The target was the MazG nucleotide pyrophosphohydrolase from the Terrabacteria group.

Target sequence: MSQPRPNAQPRPEALTFSDASARVDAYVSQFKEGYFPPLLLMARLSEEAGEVARVIAHENGKTPKPGEDAGDLELELADLLFVMICMANERGISLERGFARMMDKVEVRDANRWTRKDGEGA

Starting minibinder sequence: SFAGFIRVLIGLVKTFIRMFRESPKISPADKKLLVRMLTRIVSRLSKLLADVEDPNSPSTPEDHADEMDEIQALIKAFVREAHKIVRAVQ

Co-folded model of the target and the binder:
Amino acid sequence: MSQPRPNAQPRPEALTFSDASARVDAYVSQFKEGYFPPLLLMARLSEEAGEVARVIAHENGKTPKPGEDAGDLELELADLLFVMICMANERGISLERGFARMMDKVEVRDANRWTRKDGEGA
Amino acid sequence: SFAGFIRVLIGLVKTFIRMFRESPKISPADKKLLVRMLTRIVSRLSKLLADVEDPNSPSTPEDHADEMDEIQALIKAFVREAHKIVRAVQ
Repeated sequence: MSQPRPNAQPRPEALTFSDASARVDAYVSQFKEGYFPPLLLMARLSEEAGEVARVIAHENGKTPKPGEDAGDLELELADLLFVMICMANERGISLERGFARMMDKVEVRDANRWTRKDGEGA
Repeated sequence: SFAGFIRVLIGLVKTFIRMFRESPKISPADKKLLVRMLTRIVSRLSKLLADVEDPNSPSTPEDHADEMDEIQALIKAFVREAHKIVRAVQ
């Protein structure tokens, strides 16, 4: 058995979908109301998608002014993910299984959708 | 792309309008308010998309970002109203 590279170490804080689901559930469980009903989660999903759009628009269109919030795409994507995890937890859905199924679909159906690298596992 | 994400957002909001119209638990007056707010959001997003995609539009990328800020404020106002209305029927 050989390791490909000696300095390729996993990050200590690597999170799985299961870890993220559990952390969100622990947070939501602190509140009497618990998870928002599906209609309100859909409203929150739309809001977070709008924030992502806003940050992208600012990246493409504006020179940041002093004091202006250009936005933080990493944080806005995390907010969107949080809402998706809430939806999954509320319905008892495994995002890990969903992601795996989506990747299987994309890797088979869309394998030649884009230009591929020659001779490299494609 | 920015235009592609605007299209996704338009689709989400239009689907949401249909979901509200079909909800049996929300009063007709509350449905009318929420649908009016969502319809305005769709109208503004559609105009923004048209401006972004039209090479002859006088609008600039800074104008597009400013418009998206205003649209996001409308989305946030909708979410606040939706919370009040949906929580009241529970």

Every structure and every verdict on binding came from a prediction of the interface, not from measurement.

In round 1, F20V outperformed the starting design in silico and became the baseline. Phe20, in helix 1 of the binder, had rested against target Leu39, which the smaller valine only grazed. Nearby, binder Leu12 gained a contact with target Leu45, and binder Met19 with target Met42. Removing the ring may have let helix 1 settle more closely against this nonpolar surface.

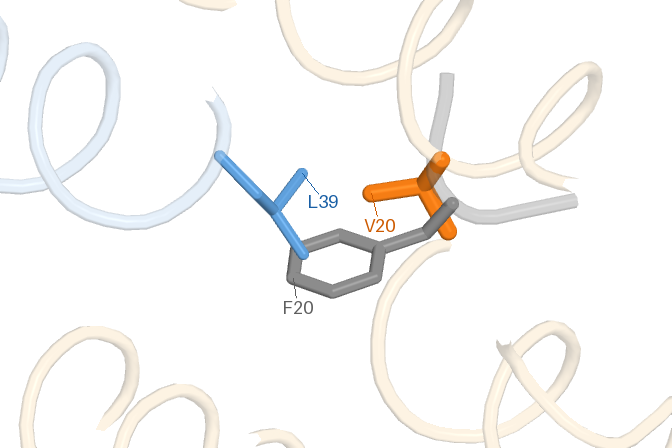
F20V beside target Leu39, with the old side chain in gray, the new one in orange and the target residue in blue. Dashes in these pictures mark polar contacts in a single prediction; only those that persist from model to model count as bonds in the text.

Round 2 introduced F5A+R87M, which was predicted to stabilize the complex, and both substitutions were carried forward. In helix 1, Phe5 had covered target Ala49, Val52 and Ala53, whereas alanine reached only Ala53. In binder helix 3, Arg87 had lacked a steady partner, while methionine lay against target Leu40, a suitably hydrophobic neighbor. Binder Ala65, Val86 and Gln90 also picked up target Lys62, Leu39 and Pro37, respectively. Neither substitution was tested alone, so the credit could not be divided.

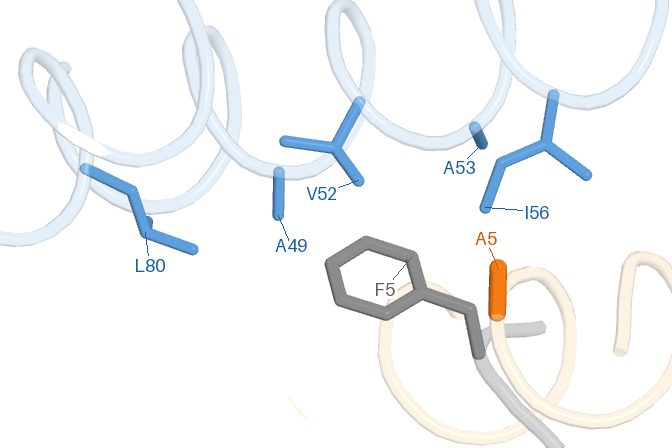
F5A with target Ala49, Val52, Ala53, Ile56 and Leu80.

Q72R, in round 3, underperformed the baseline in silico by a wide margin. Binder Gln72 had fitted against target Gly50, Glu51 and Arg54, with hydrogen bonds to Glu51 and the backbone of Glu47. Arginine formed a salt bridge with Glu51 but gave up the backbone bond and brought a positive charge near target Arg54, which also lost its packing with binder Asp69. The new ion pair apparently could not compensate.

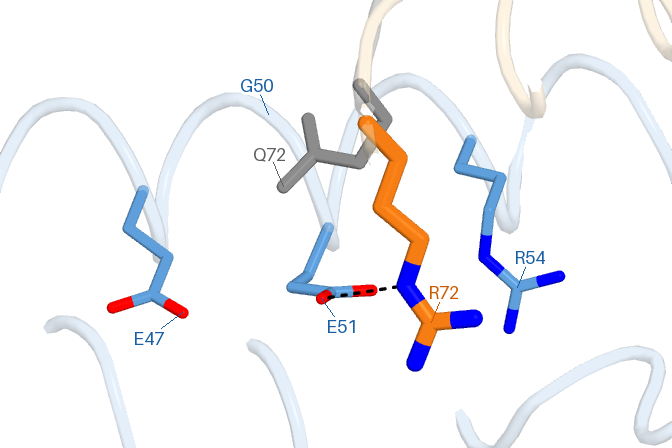
Q72R among target Glu47, Gly50, Glu51 and Arg54.

Round 4 tested D66E, which left predicted binding about the same and was not retained. Binder Asp66 had formed a salt bridge with target Lys62, but the longer glutamate found no steady partner, and binder Ala65 lost its contact with that lysine too. Meanwhile, binder Asp69 no longer sat near the like charge of target Glu68. Either these changes offset each other or the bridge contributed little.

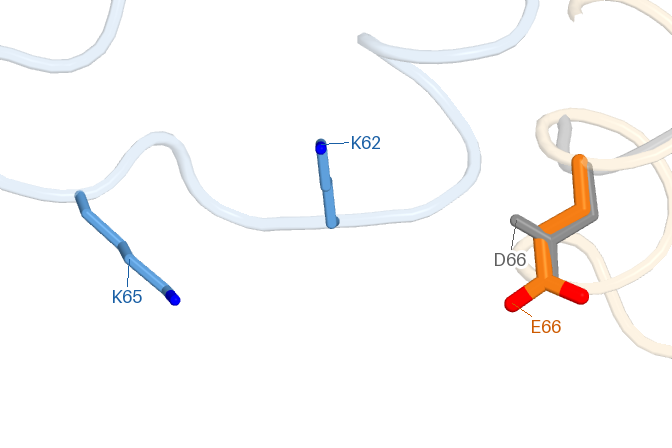
D66E near target Lys62 and Lys65.

With I75N, the round 5 design was expected to be a weaker binder than the baseline. Binder Ile75 had leaned on target Glu47, whereas asparagine made only marginal contact with Ser46 and Glu47, and binder Leu12 parted from target Leu45. Glutamate has a nonpolar stem below its charged tip, which isoleucine probably covered better than a small polar amide could.

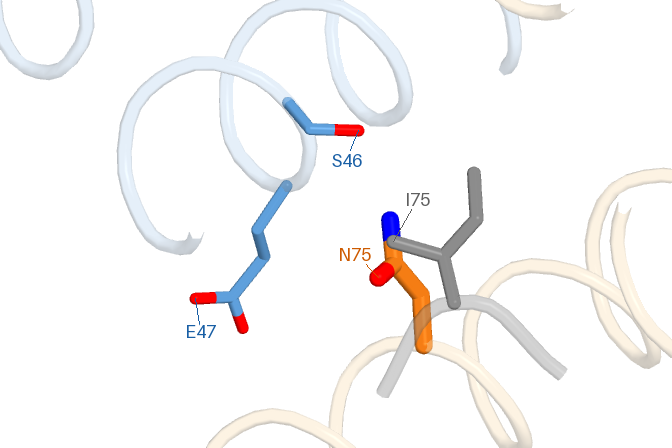
I75N alongside target Ser46 and Glu47.

In round 6, M68E+K76R was predicted to destabilize the complex severely. Binder Met68 had spanned target Ala53, Arg54 and Ala57; glutamate lost Ala57 and put a charge on a largely nonpolar patch. Binder Lys76 had formed salt bridges with target Glu47 and Glu51, while arginine kept only the latter and approached the like-charged Arg54. The bridge from binder Asp69 to target Arg54 also disappeared. Either substitution, or both, could have caused the decline.

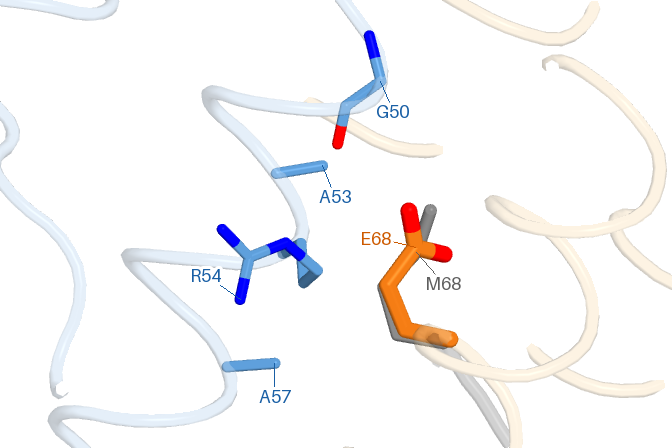
M68E with target Gly50, Ala53, Arg54 and Ala57.

The round 7 substitution, V86A, underperformed in silico. Near the end of helix 3, Val86 had contacted target Leu39 and Leu40, but alanine reached only Leu40. Binder Phe78 gained a contact with target Ala43, yet binder Met19 left target Leu39, and target Lys62 lost both its contact with binder Ala65 and its salt bridge with Asp66. The leucine pair seemed to need more hydrophobic bulk than a methyl group supplied.

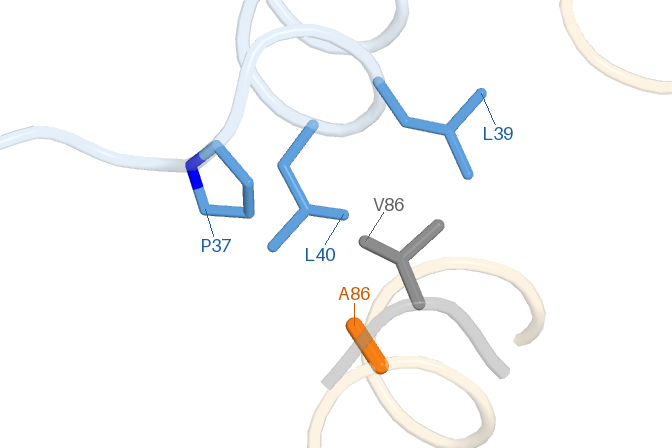
V86A next to target Pro37, Leu39 and Leu40.

Round 8 brought Q72D, and the variant was expected to bind more weakly than the baseline. Aspartate still met target Arg54, but it made neither of the glutamine's hydrogen bonds and placed a negative charge beside target Glu51. Binder Asp69 again lost its packing against Arg54. Together with Q72R, this suggested that a site flanked by opposite charges suited a neutral amide, which could form hydrogen bonds without repelling either neighbor.

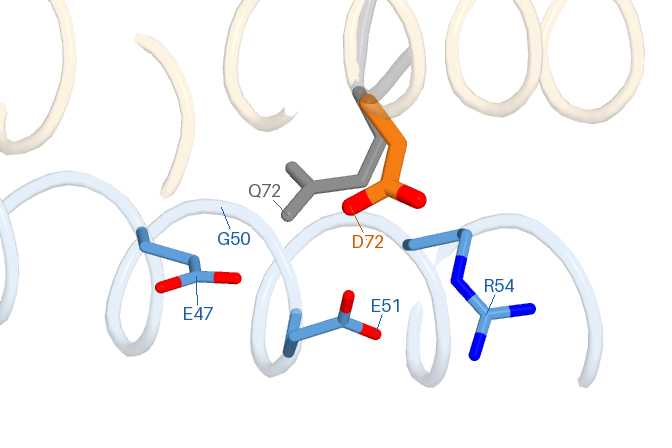
Q72D among target Glu47, Gly50, Glu51 and Arg54.

F16L, in round 9, was predicted to stabilize the complex and joined the baseline. Binder Phe16 had contacted target Leu39, Met42 and Ala43, and leucine kept the latter two. Along helix 1, Met19 gained target Pro38, Val20 gained target Leu39, and Leu12 shifted from target Leu45 to Ser46; in helix 3, Ala65 lost target Lys62. As with F20V, a smaller aliphatic side chain may have helped its neighbors seat against the target.

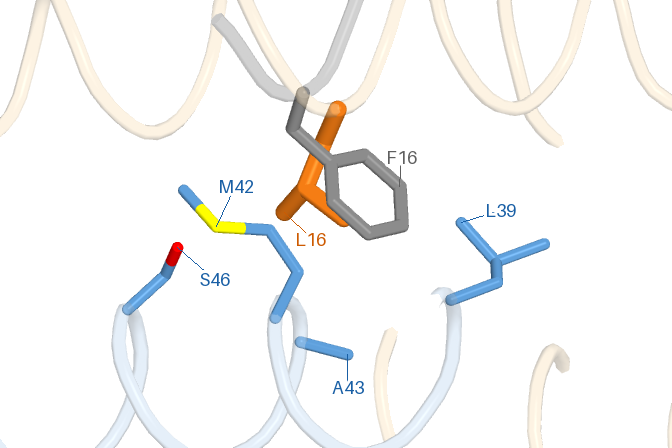
F16L facing target Leu39, Met42, Ala43 and Ser46.

In round 10, L12F performed on a par with the new baseline in silico and was set aside. Binder Leu12 had touched target Met42 and Ser46, and phenylalanine extended this footprint to Leu45 and Ala49. There was evidently room for a ring, but the contacts did not explain why the wider coverage brought no gain.

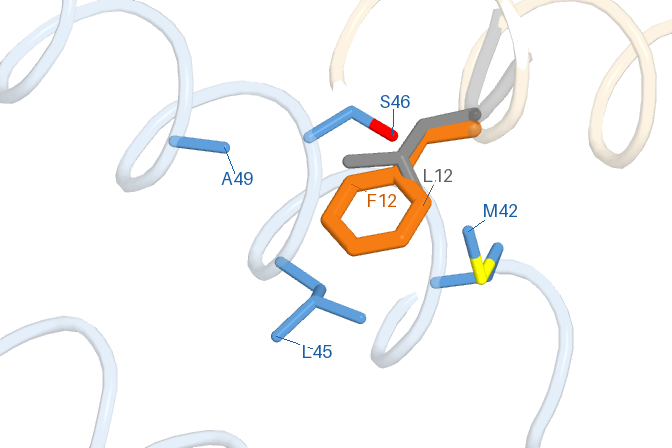
L12F with target Met42, Leu45, Ser46 and Ala49.

Round 11 combined I75L+H83Y, with no appreciable change in predicted stability, and neither was kept. Leucine at binder position 75 gave up the packing against target Glu47 and only skimmed Ser46 and Gly50. Binder His83 had met target Phe36 and Leu40, whereas tyrosine met only Phe36. The contrast with I75N hinted that nonpolar character at position 75 mattered more than the exact contact, although compensation by the tyrosine could not be excluded.

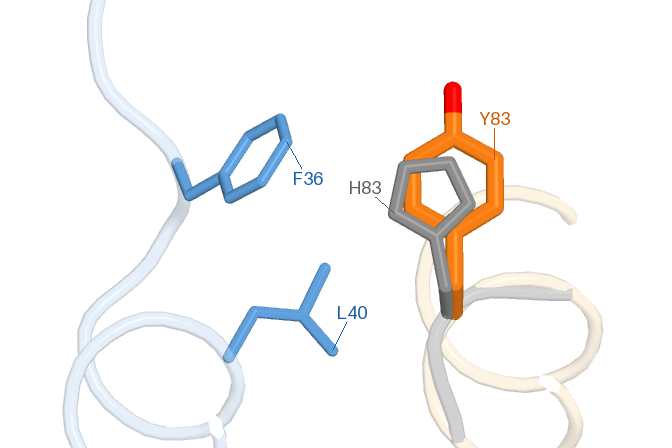
H83Y beside target Phe36 and Leu40.

The M68R variant of round 12 was expected to be a far weaker binder. In the baseline, Met68 lay across target Gly50, Ala53, Arg54 and Ala57. Arginine retained only Gly50, to whose backbone it formed a hydrogen bond. Helix 1 was affected too, as Phe2 lost target Ala53 and Ile56, and Leu9 lost target Ala49. A charged group seemed poorly suited to this shallow glycine and alanine surface, a reading also consistent with round 6.

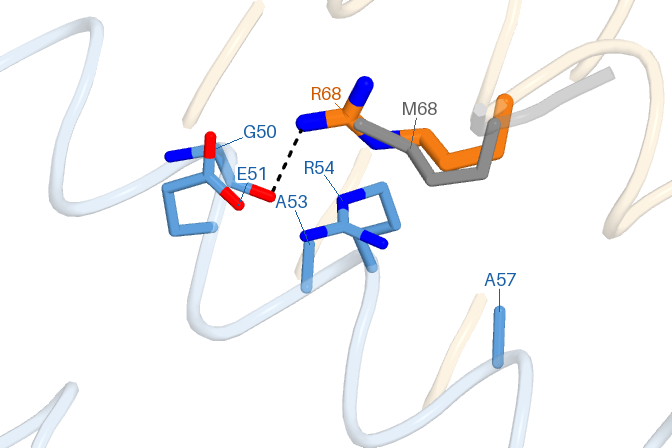
M68R with target Gly50, Glu51, Ala53, Arg54 and Ala57.

Round 13 tested D69E, which roughly matched the baseline in silico and was not adopted. Like binder Asp69, glutamate formed a salt bridge with target Arg54 and a hydrogen bond to His58, although neither it nor binder Ala65 remained packed against that histidine. The extra length was probably tolerated because both polar interactions survived.

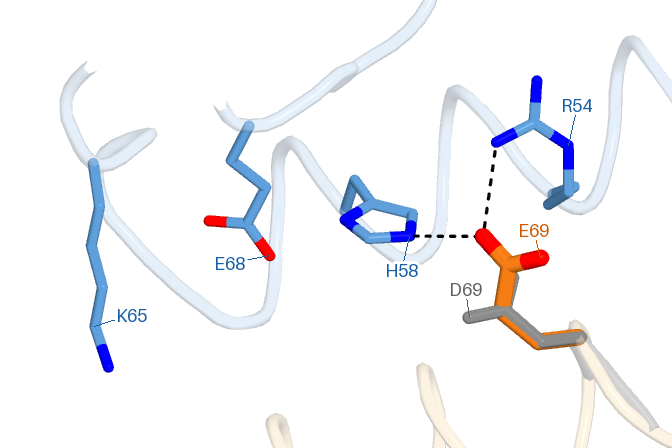
D69E near target Arg54, His58, Lys65 and Glu68.

In round 14, I26M was predicted neither to stabilize nor to destabilize the complex, and the baseline stood. From a binder loop, isoleucine and methionine alike made only glancing contact with target Leu39. Binder Gln90 lost its contact with target Pro37 at no evident cost, suggesting that both binder positions were peripheral.

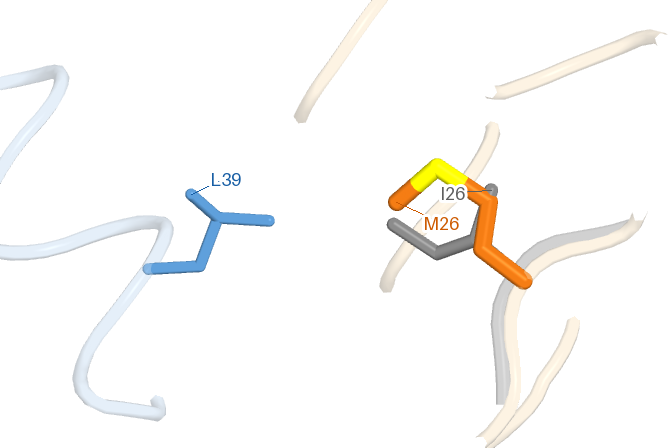
I26M and target Leu39.

F2A, in round 15, gave a design expected to bind about as well as the baseline, which was left unchanged. At the start of helix 1, Phe2 had lain over target Ala53, Ile56 and Ala57, while alanine merely brushed Ile56, Ala57 and Asn60. The contacts did not reveal why so much nonpolar packing was dispensable.

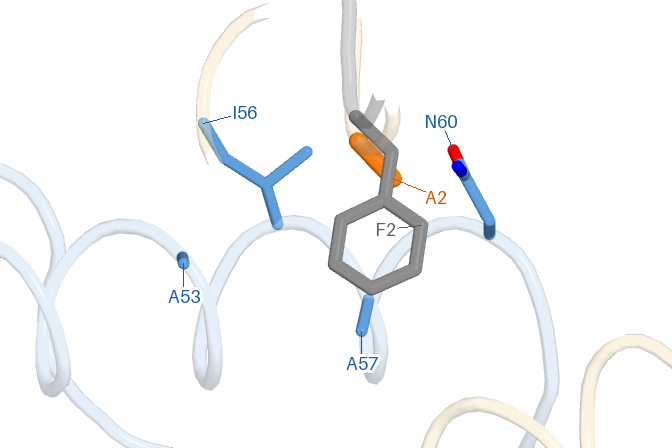
F2A with target Ala53, Ile56, Ala57 and Asn60.

Round 16 introduced A5V, which was essentially neutral in silico and was not carried forward. Valine at binder position 5 touched target Ala53, just as alanine had, without regaining the other contacts of the original phenylalanine. The site appeared to accept either small nonpolar residue.

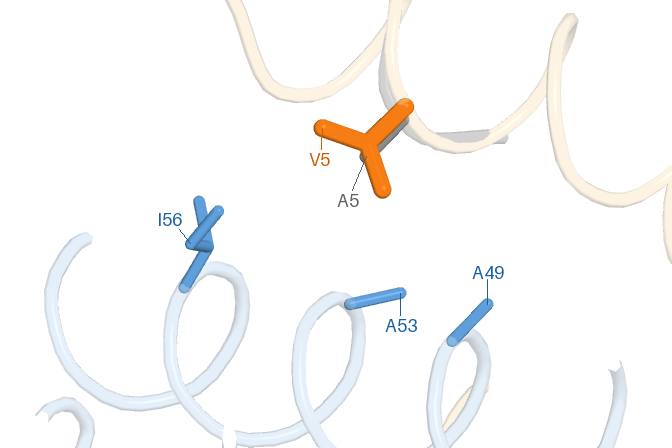
A5V opposite target Ala49, Ala53 and Ile56.

In round 17, P61A made little difference to predicted stability, so proline was retained. Binder Pro61, at the start of helix 3, had been only loosely associated with target Ala57, Asn60 and Gly61, and alanine was similarly loose against Asn60 and Gly61. Neither side chain seemed to contribute much at this edge of the interface.

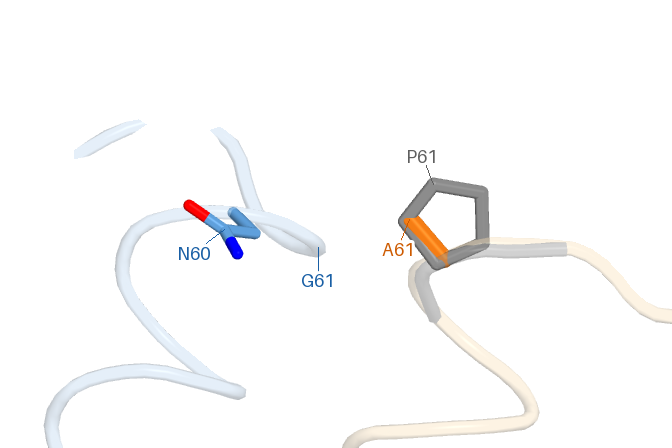
P61A near target Asn60 and Gly61.

The best design overall was the baseline set in round 9, carrying F5A+F16L+F20V+R87M. It far outperformed the starting design in silico, and its interface was predicted with confidence.

Final minibinder sequence: SFAGAIRVLIGLVKTLIRMVRESPKISPADKKLLVRMLTRIVSRLSKLLADVEDPNSPSTPEDHADEMDEIQALIKAFVREAHKIVMAVQ

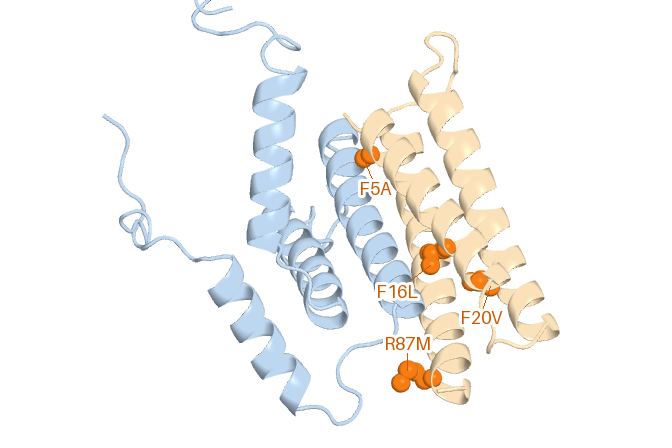
The whole final complex, with the target in pale blue, the binder in pale orange and the side chains that differ from the start as orange spheres.

Taken together, the predictions favored a binder that laid two helices along the target helix running from Pro38 to Gly61, with the most sensitive positions in binder helix 3. They preferred an uncharged, flexible methionine at position 68, over target Gly50, Ala53 and Ala57, and a neutral glutamine at position 72, hydrogen-bonded to target Glu51 and the Glu47 backbone. On either side, an acid of either length at position 69 paired with target Arg54, and binder Lys76 bridged target Glu47 and Glu51, although that lysine was never varied alone. Nonpolar side chains were favored at position 75 and at position 86, where valine served target Leu39 and Leu40 better than alanine did. Binder Met87 added to the same patch, but its benefit was seen only jointly with Ala5.

In helix 1, the predictions favored moderate aliphatic side chains, Leu16 and Val20, over phenylalanines opposite target Leu39, Met42 and Ala43, and accepted alanine or valine at position 5. Binder positions 2, 12, 26, 61 and 66 tolerated the substitutions tried. The features to avoid, by these predictions, were a charge at binder position 68 or 72, a small polar residue at 75, too little bulk at 86, and phenylalanine at 16 or 20.